Designing an antibody against a phage KOW domain-containing protein

The starting design is an antibody Fv, the paired variable domains of a heavy chain (HC) and a light chain (LC), set against a KOW domain-containing protein from an unclassified Autographiviridae phage. Every structure and outcome here comes from computer prediction, and nothing has been measured in the laboratory.

Target sequence: MATLKPLVKFKQGDIVTLKAAKGPFDAGTQGSVVDIAFDGTVLSYTVRVPDDVYGNADIRDTKEADIELVPGQAARN

Starting design: VH: EVKLLESGPGLVQPSQTLSLTCTVSGFSLTSYRVSWVRQPPGKGLEWIAAITSLGIKYYNSALKSRLSINRDTSKSQVFLKMNSLQTEDTAIYFCTRGTTASPMLYWGPGTMVTVSS VL: DIQMTQSPPSLSASLGDKVTITCQASQDIENYVAWYQQKPGKAPRQLIRYDNQLLLGTPSRFSGSGSGRDFSFSISNVASEDIASYYCLQEYSGNTFGAGTKLEIK

Here is the predicted structure of the unmutated complex.
Amino acid sequence: MATLKPLVKFKQGDIVTLKAAKGPFDAGTQGSVVDIAFDGTVLSYTVRVPDDVYGNADIRDTKEADIELVPGQAARN
Amino acid sequence: EVKLLESGPGLVQPSQTLSLTCTVSGFSLTSYRVSWVRQPPGKGLEWIAAITSLGIKYYNSALKSRLSINRDTSKSQVFLKMNSLQTEDTAIYFCTRGTTASPMLYWGPGTMVTVSS
Amino acid sequence: DIQMTQSPPSLSASLGDKVTITCQASQDIENYVAWYQQKPGKAPRQLIRYDNQLLLGTPSRFSGSGSGRDFSFSISNVASEDIASYYCLQEYSGNTFGAGTKLEIK
């Protein structure tokens, strides 16, 4: 039985911001969605953020409620 | 080059207010978190407070009623105040800057604060 | 507040030994643990960031492992320059250091 893919709020390439701190990442941290995973129950995102020491770092296991689109991205087409 | 330098009074009396300044260079306070960590002589590290790039403030809950963290971004300074000092507040006080993925990566040399009558 | 119970408080090792330091969190903190080294009279230096990743410049003989509540930090092939105190740090909610482990070479 195939699991139906859920309707996702964000897509790969979206620029998002953290609504609250998650681990070492402060609220307001901005990055791009680079992966969307669904295990049949849980939808999660990987958000890649710039880091001045490491080039980038990934925020794993991000939920839709943890993030929002960066203001002004909705104006792109 | 990223640099942080703590400055403070050195010797203070019990019940007084501690005022510490962290002067930074090589980065903007609007881009990075700065935290304060203290270490009593011969003892371990204790995180005290932080101010994020957006100005959001966090405090160690055990100390929160006595603490205030502030900054002046135009002067590249972060300030820590601690009221009602006791001898147990004797410590080296460090300020430290994070990066996006590591909250405490660059450290100042620390400043010694002795609380004694 | 999340507590980090670090053990042992001190270690004595011979050159070339493998040593292991543990930290236990008071709750599940996923993999948000960092490890710091502090040599006498110096500011702390971060060795390992969250997800057990070595920082650039950390020798490969250092390692971290664990997730959830139980975390370990190991030094293989202990060298004289490893004489220091070591601290775990939880980064899940706020920041809490463990009490530290002093490593001496006998």
């Amino acid at each position: 039985m195939a699991t139906l893919k859920p309707l996702v709020k964000f897509k790969q390439g979206d620029i998002v911001t953290l609504k609250a701190a998650k681990g070492p990442f402060d609220a307001g941290t901005q990055g791009s969605v680079v992966d969307i995973a669904f295990d049949g129950t849980v939808l999660s995102y990987t958000v890649r953020v710039p880091d001045d020491v490491y080039g980038n770092a990934d925020i794993r296991d991000t939920k839709e409620a943890d993030i929002e689109l960066v203001p002004g991205q909705a104006a792109r087409n | 080059e990223v640099k942080l330098l703590e400055s403070g009074p050195g010797l203070v009396q019990p019940s007084q207010t501690l005022s510490l300044t962290c002067t930074v260079s090589g980065f903007s306070l609007t881009s990075y978190r700065v935290s304060w960590v203290r270490q009593p002589p011969g003892k371990g590290l204790e995180w005290i407070a932080a101010i994020t790039s957006l100005g959001i403030k966090y405090y160690n809950s055990a100390l929160k009623s006595r603490l205030s963290i502030n900054r002046d971004t135009s002067k590249s300074q972060v300030f820590l105040k601690m009221n009602s000092l006791q001898t147990e507040d004797t410590a080296i006080y460090f300020c430290t800057r994070g990066t996006t993925a590591s909250p405490m990566l660059y450290w100042g040399p620390g400043t010694m604060v002795t609380v004694s009558s | 507040d999340i507590q980090m119970t670090q053990s042992p408080p001190s270690l004595s090792a011979s050159l070339g030994d493998k040593v292991t330091i543990t930290c236990q969190a008071s709750q599940d903190i996923e993999n948000y643990v960092a490890w710091y080294q502090q040599k006498p009279g110096k500011a702390p230096r971060q060795l390992i960031r969250y997800d057990n990743q070595l920082l650039l410049g950390t020798p490969s003989r250092f390692s971290g492992s664990g997730s959830g509540r139980d975390f370990s930090f190991s030094i293989s092939n202990v060298a004289s320059e490893d004489i220091a105190s070591y601290y775990c740090l939880q980064e899940y909610s706020g920041n809490t250091f463990g009490a530290g482990t002093k490593l001496e070479i006998k």

Numbering runs sequentially along each chain, and antibody residues always carry HC or LC. The antibody sits mainly over two stretches of the target, Gly23 to Asp26 and Val49 to Tyr54. HC Arg33 and HC Arg97 form salt bridges with target Asp26 and Asp52, respectively, while CDR-H3 hydrogen-bonds to target Asp51 and lies against Phe25 and Val53. The light chain covers target Pro24 and Tyr54. Each mutant is built on and compared with the current lead, the best design so far, and replaces it only if predicted to be better.

1. What happens when HC tyrosine 32 to histidine is paired with LC tyrosine 92 to serine? The mutant is predicted to bind more tightly and becomes the current lead. In CDR-H1, the smaller histidine ring touches and hydrogen-bonds to target Asp52, as the tyrosine does. In CDR-L3, both old and new residues only graze target Gly23. These contacts do not explain the gain, and this comparison cannot divide the credit.

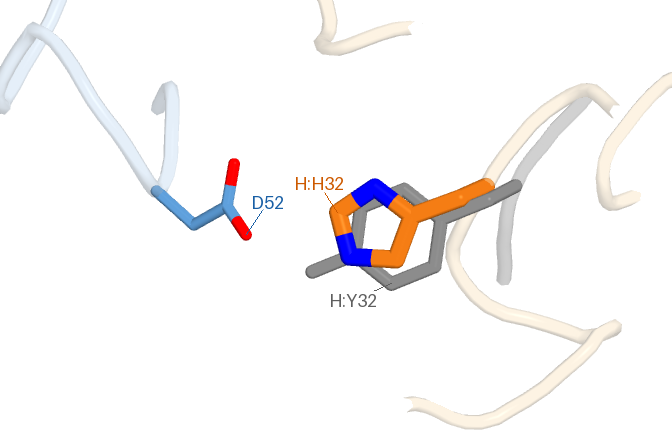
HC tyrosine 32 to histidine beside target Asp52, with the old side chain gray, the new one orange and target residues blue. Only one of the repeated predictions is pictured each time, with dashes for its possible hydrogen bonds; some don't hold up in repeat predictions, and the text doesn't count them.

2. What about HC arginine 33 to tyrosine together with HC threonine 99 to serine? The pair is expected to reduce affinity sharply. Neutral tyrosine cannot replace the CDR-H1 salt bridge to target Asp26. Serine keeps the CDR-H3 hydrogen bond to target Asp51 but, lacking threonine's methyl group, loses Val53. LC Tyr50 also lets go of target Pro24 and Asp58. The salt bridge is a likely cost, though neither mutation is tested alone.

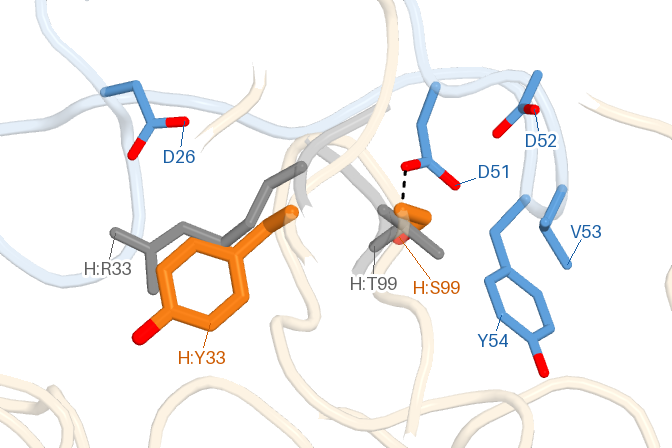
HC arginine 33 to tyrosine and HC threonine 99 to serine, with target Asp26, Asp51, Asp52, Val53 and Tyr54.

3. How does LC glutamate 91 to valine fare? Predicted affinity stays about the same, so the glutamate remains. Both side chains rest against target Pro24 from CDR-L3, suggesting that this contact needs some carbon surface but no charge.

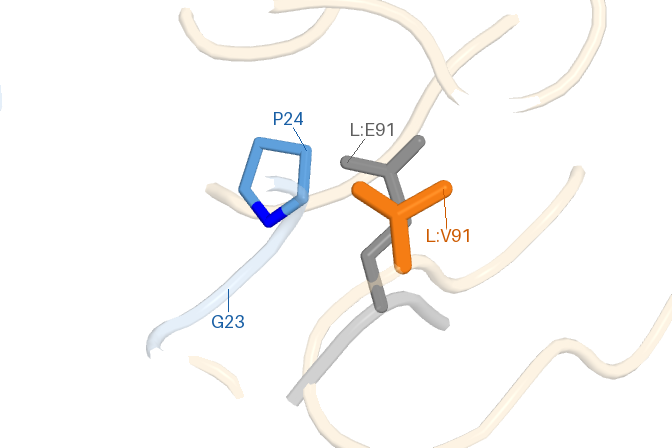
LC glutamate 91 to valine, near target Gly23 and Pro24.

4. What follows from LC tyrosine 50 to threonine plus LC leucine 55 to threonine? The mutant is predicted to bind about as well as the current lead. In CDR-L2, LC Tyr50 lies against target Pro24 and Phe25 and hydrogen-bonds to the Asp58 backbone, whereas threonine just brushes Pro24. LC Thr55 likewise falls short of leucine's contact with target Tyr54. LC Leu56 newly meets target Val53, which may offset the losses.

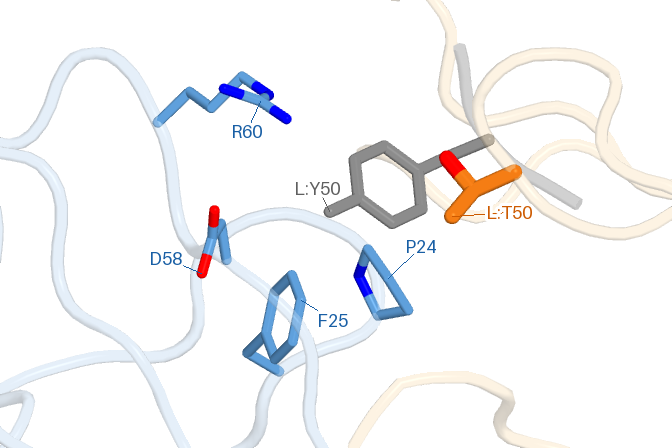
LC tyrosine 50 to threonine, with target Pro24, Phe25, Asp58 and Arg60.

5. And HC alanine 101 to methionine, in CDR-H3? This is expected to reduce affinity. The backbone hydrogen bond to target Asp51 and the Phe25 contact survive, but the longer side chain trades Tyr54 for Ala57, and LC Tyr50 loses its bond to target Asp58. A small residue probably fits this spot with less disturbance.

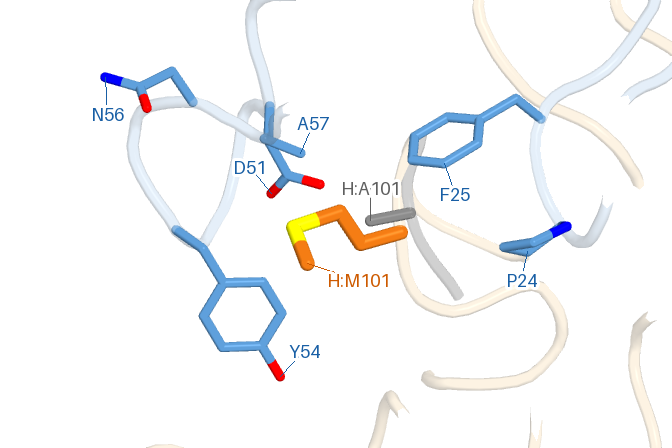
HC alanine 101 to methionine, among target Pro24, Phe25, Asp51, Tyr54, Asn56 and Ala57.

6. What does LC tyrosine 50 to phenylalanine do? Little change in affinity is expected. The ring stays against target Pro24 and Phe25, but without a hydroxyl it cannot bond to the Asp58 backbone. LC Arg49 gains a salt bridge to target Asp51, while HC His32 and HC Thr100 lose packing against target Asp52 and Asp51, respectively. The hydroxyl's bond appears dispensable.

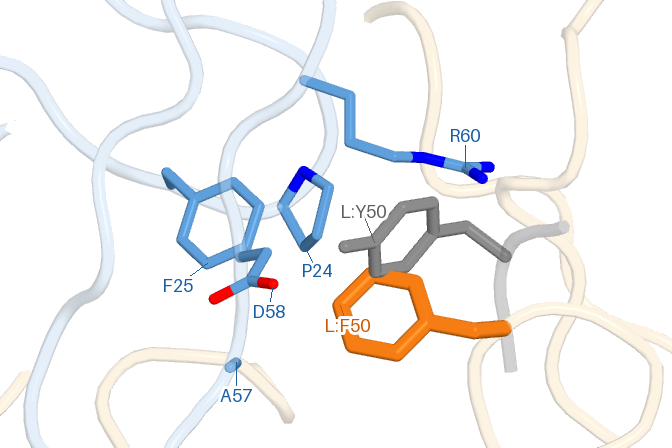
LC tyrosine 50 to phenylalanine, with target Pro24, Phe25, Ala57, Asp58 and Arg60.

7. Where does HC tyrosine in place of threonine lead, in the mutation threonine 100 to tyrosine? The mutant is predicted to bind more weakly. Threonine nestles among target Phe25, Val49 and Asp51, bonding to the Pro50 backbone and, through its own backbone, to Asp51. Tyrosine keeps only Val49 and reaches Thr29. HC Ala101 and HC His32 lose their hydrogen bonds too, which a new salt bridge from LC Arg49 to target Asp51 evidently cannot offset. The bulky ring probably unseats CDR-H3.

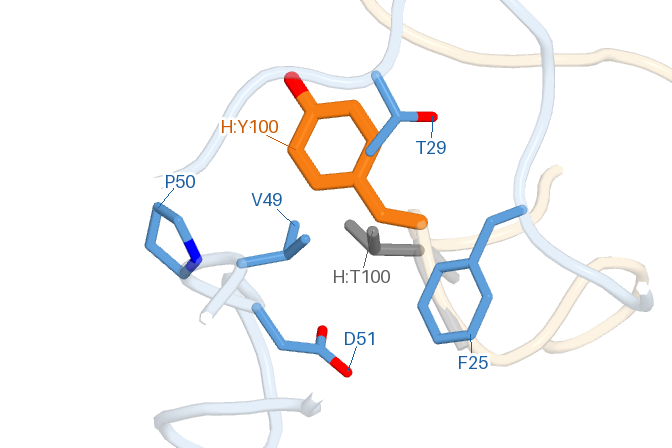
HC threonine 100 to tyrosine, with target Phe25, Thr29, Val49, Pro50 and Asp51.

8. What comes of LC glutamine 53 to lysine, in CDR-L2? It is expected to enhance affinity, and the mutant becomes the current lead. Neither side chain touches the target consistently, although HC Ser102 now settles against target Tyr54. Added positive charge might suit this aspartate-rich surface, but no direct contact accounts for the gain.

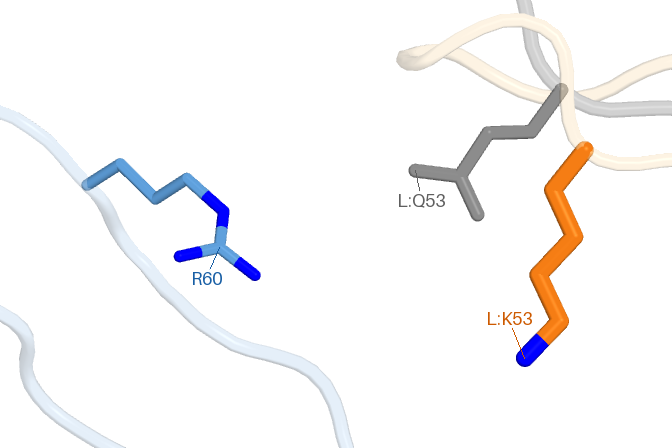
LC glutamine 53 to lysine, with target Arg60.

9. How about HC serine 102 to asparagine? Weaker binding is predicted. This CDR-H3 serine both touches and hydrogen-bonds to target Tyr54, whereas asparagine only skims Asp51 and Tyr54. HC Ala101 also loses target Tyr54, and HC His32 loses its packing against target Asp52. The larger amide seems unable to sit where the compact hydroxyl does.

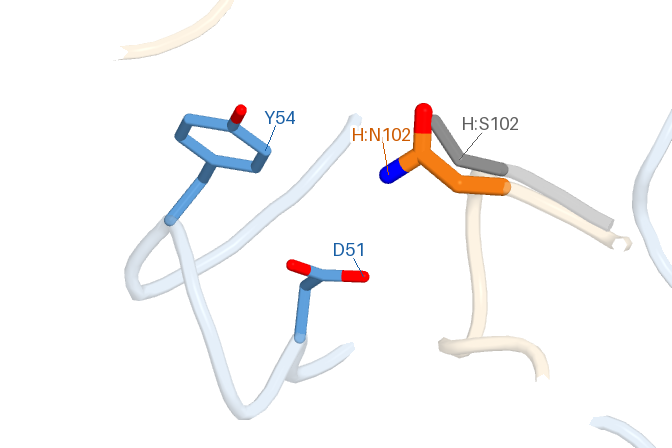
HC serine 102 to asparagine, beside target Asp51 and Tyr54.

10. What if LC aspartate 51 to threonine accompanies LC glutamate 91 to valine? Together they are expected to reduce affinity. Neither residue at LC position 51 has a lasting target contact, and valine keeps target Pro24. Yet LC Tyr50 loses target Phe25 and Asp58, and LC Leu55 loses target Tyr54. Since valine alone was neutral in an earlier lead, suspicion falls on the threonine, which may reshape CDR-L2.

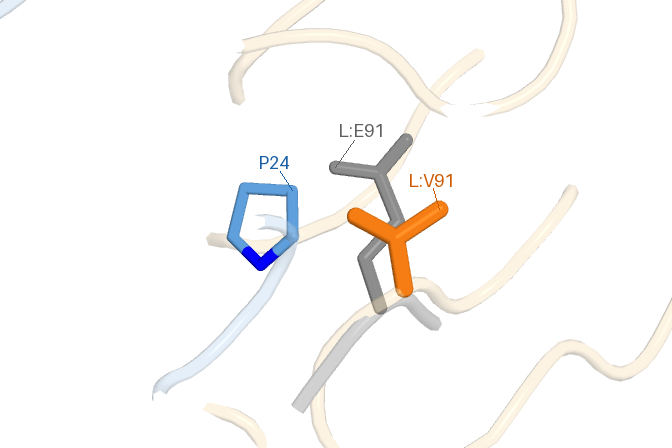
LC glutamate 91 to valine, beside target Pro24.

11. What is the effect of HC serine 53 to alanine? Predicted binding is essentially unchanged, and the serine stays. This CDR-H2 position has no stable hold on the target with either residue, so the hydroxyl presumably contributes little.

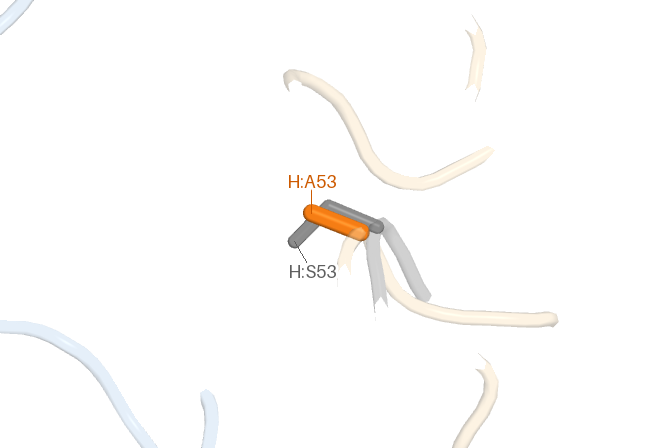
HC serine 53 to alanine, with no target residue close enough to be drawn.

12. And LC glutamate 91 to leucine? This mutant is predicted to bind more weakly. Leucine still meets target Pro24, but HC Ser102 no longer lies against target Tyr54. Valine alone was tolerated, so leucine's greater bulk is a likelier cause than the lost charge.

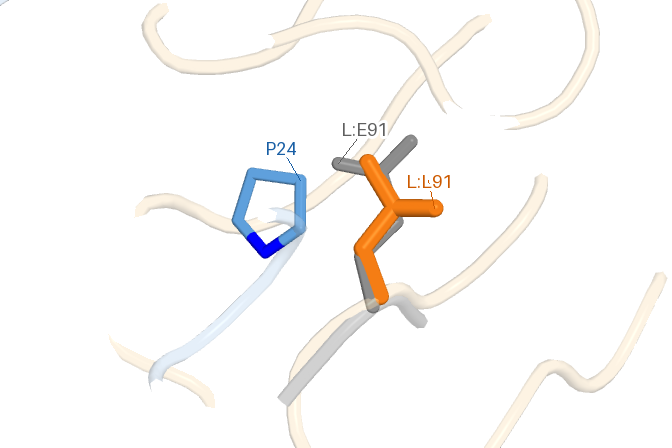
LC glutamate 91 to leucine, beside target Pro24.

13. How does HC threonine 100 to alanine compare? It is expected to leave affinity much as it is. Alanine gives up target Val49 and the hydrogen bond to Pro50, but retains Phe25, Asp51 and the backbone bond to Asp51. Considered alongside tyrosine here, this suggests that small size and backbone placement matter more than the hydroxyl.

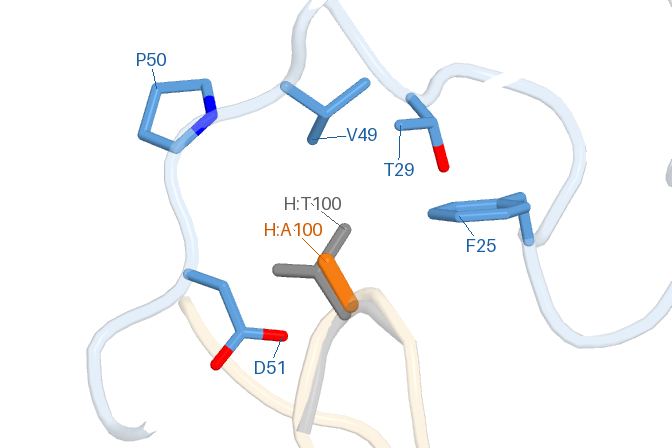
HC threonine 100 to alanine, with target Phe25, Thr29, Val49, Pro50 and Asp51.

14. What happens with HC histidine 32 to tyrosine, restoring the starting residue? The reversal is expected to reduce affinity. In the current lead, histidine simply rests against target Asp52, and tyrosine adds a hydrogen bond. However, HC Ser102 loses its packing with target Tyr54, and HC Tyr106 with target Val53. Histidine is thus favored on its own in this setting, perhaps because it lets CDR-H3 sit better.

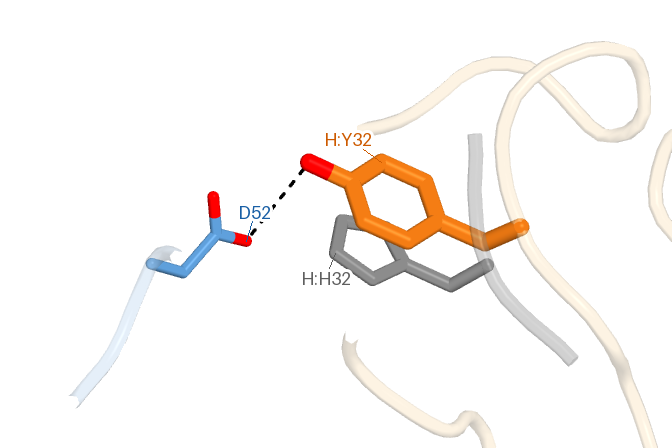
HC histidine 32 to tyrosine, beside target Asp52.

15. What of LC tyrosine 32 to asparagine? Predicted affinity hardly moves. The CDR-L1 tyrosine covers target Gly23 and Pro24 and hydrogen-bonds to Lys22, while asparagine has only a glancing contact with Gly23 and Pro24. This edge of the interface apparently contributes less than its contacts suggest.

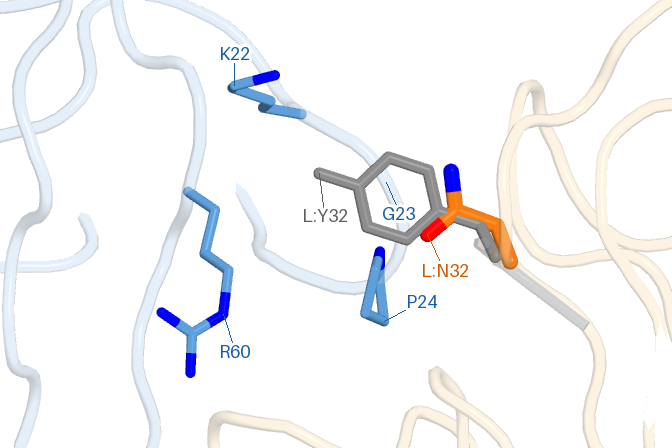
LC tyrosine 32 to asparagine, with target Lys22, Gly23, Pro24 and Arg60.

16. How does HC leucine 105 to methionine turn out? The mutant is predicted to bind more tightly and becomes the current lead. From CDR-H3, leucine touches target Val53 alone, but methionine reaches Tyr54 as well. Its longer, flexible side chain plausibly covers this hydrophobic patch more fully, and its sulfur is well suited to an aromatic neighbor.

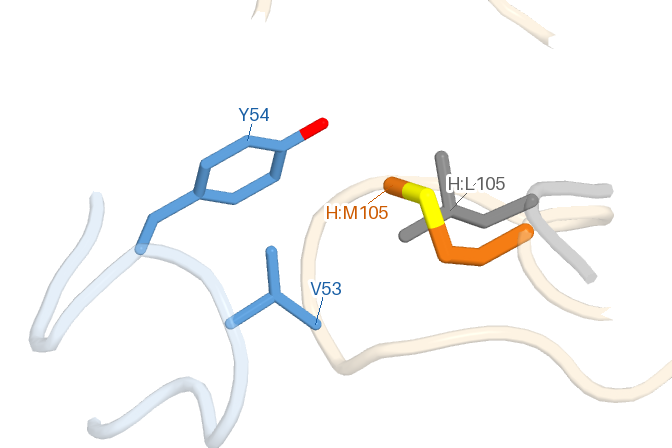
HC leucine 105 to methionine, with target Val53 and Tyr54.

That mutant is the best design overall, predicted to bind much more tightly than the start, with a confidently modelled interface. It carries HC His32, HC Met105, LC Lys53 and LC Ser92.

Final design: VH: EVKLLESGPGLVQPSQTLSLTCTVSGFSLTSHRVSWVRQPPGKGLEWIAAITSLGIKYYNSALKSRLSINRDTSKSQVFLKMNSLQTEDTAIYFCTRGTTASPMMYWGPGTMVTVSS VL: DIQMTQSPPSLSASLGDKVTITCQASQDIENYVAWYQQKPGKAPRQLIRYDNKLLLGTPSRFSGSGSGRDFSFSISNVASEDIASYYCLQESSGNTFGAGTKLEIK

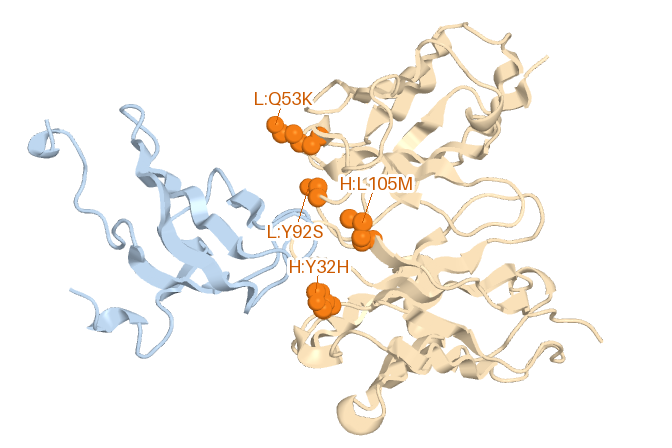
The final complex, with the target pale blue, the antibody pale orange and side chains that differ from the start as orange spheres.

So what does this target want from a binder? The predictions favor keeping HC Arg33 and HC Arg97 opposite target Asp26 and Asp52, though neither is tested alone. They favor a compact CDR-H3 whose hydrogen bonds hold target Asp51: threonine at HC 99, threonine or alanine at HC 100, and alanine at HC 101. Target Val53 and Tyr54 are best served by a small hydroxyl at HC 102 and a flexible hydrophobic side chain at HC 105. Histidine at HC 32 and lysine at LC 53 are preferred, probably for indirect reasons.

The light-chain tyrosines around target Pro24 are more forgiving, although replacing them brings no predicted gain. The predictions argue against bulk at HC 100 to 102, leucine at LC 91, and giving up the Asp26 salt bridge and the HC Thr99 contact together. They also counsel care with LC Asp51, which may support its loop without holding the target itself.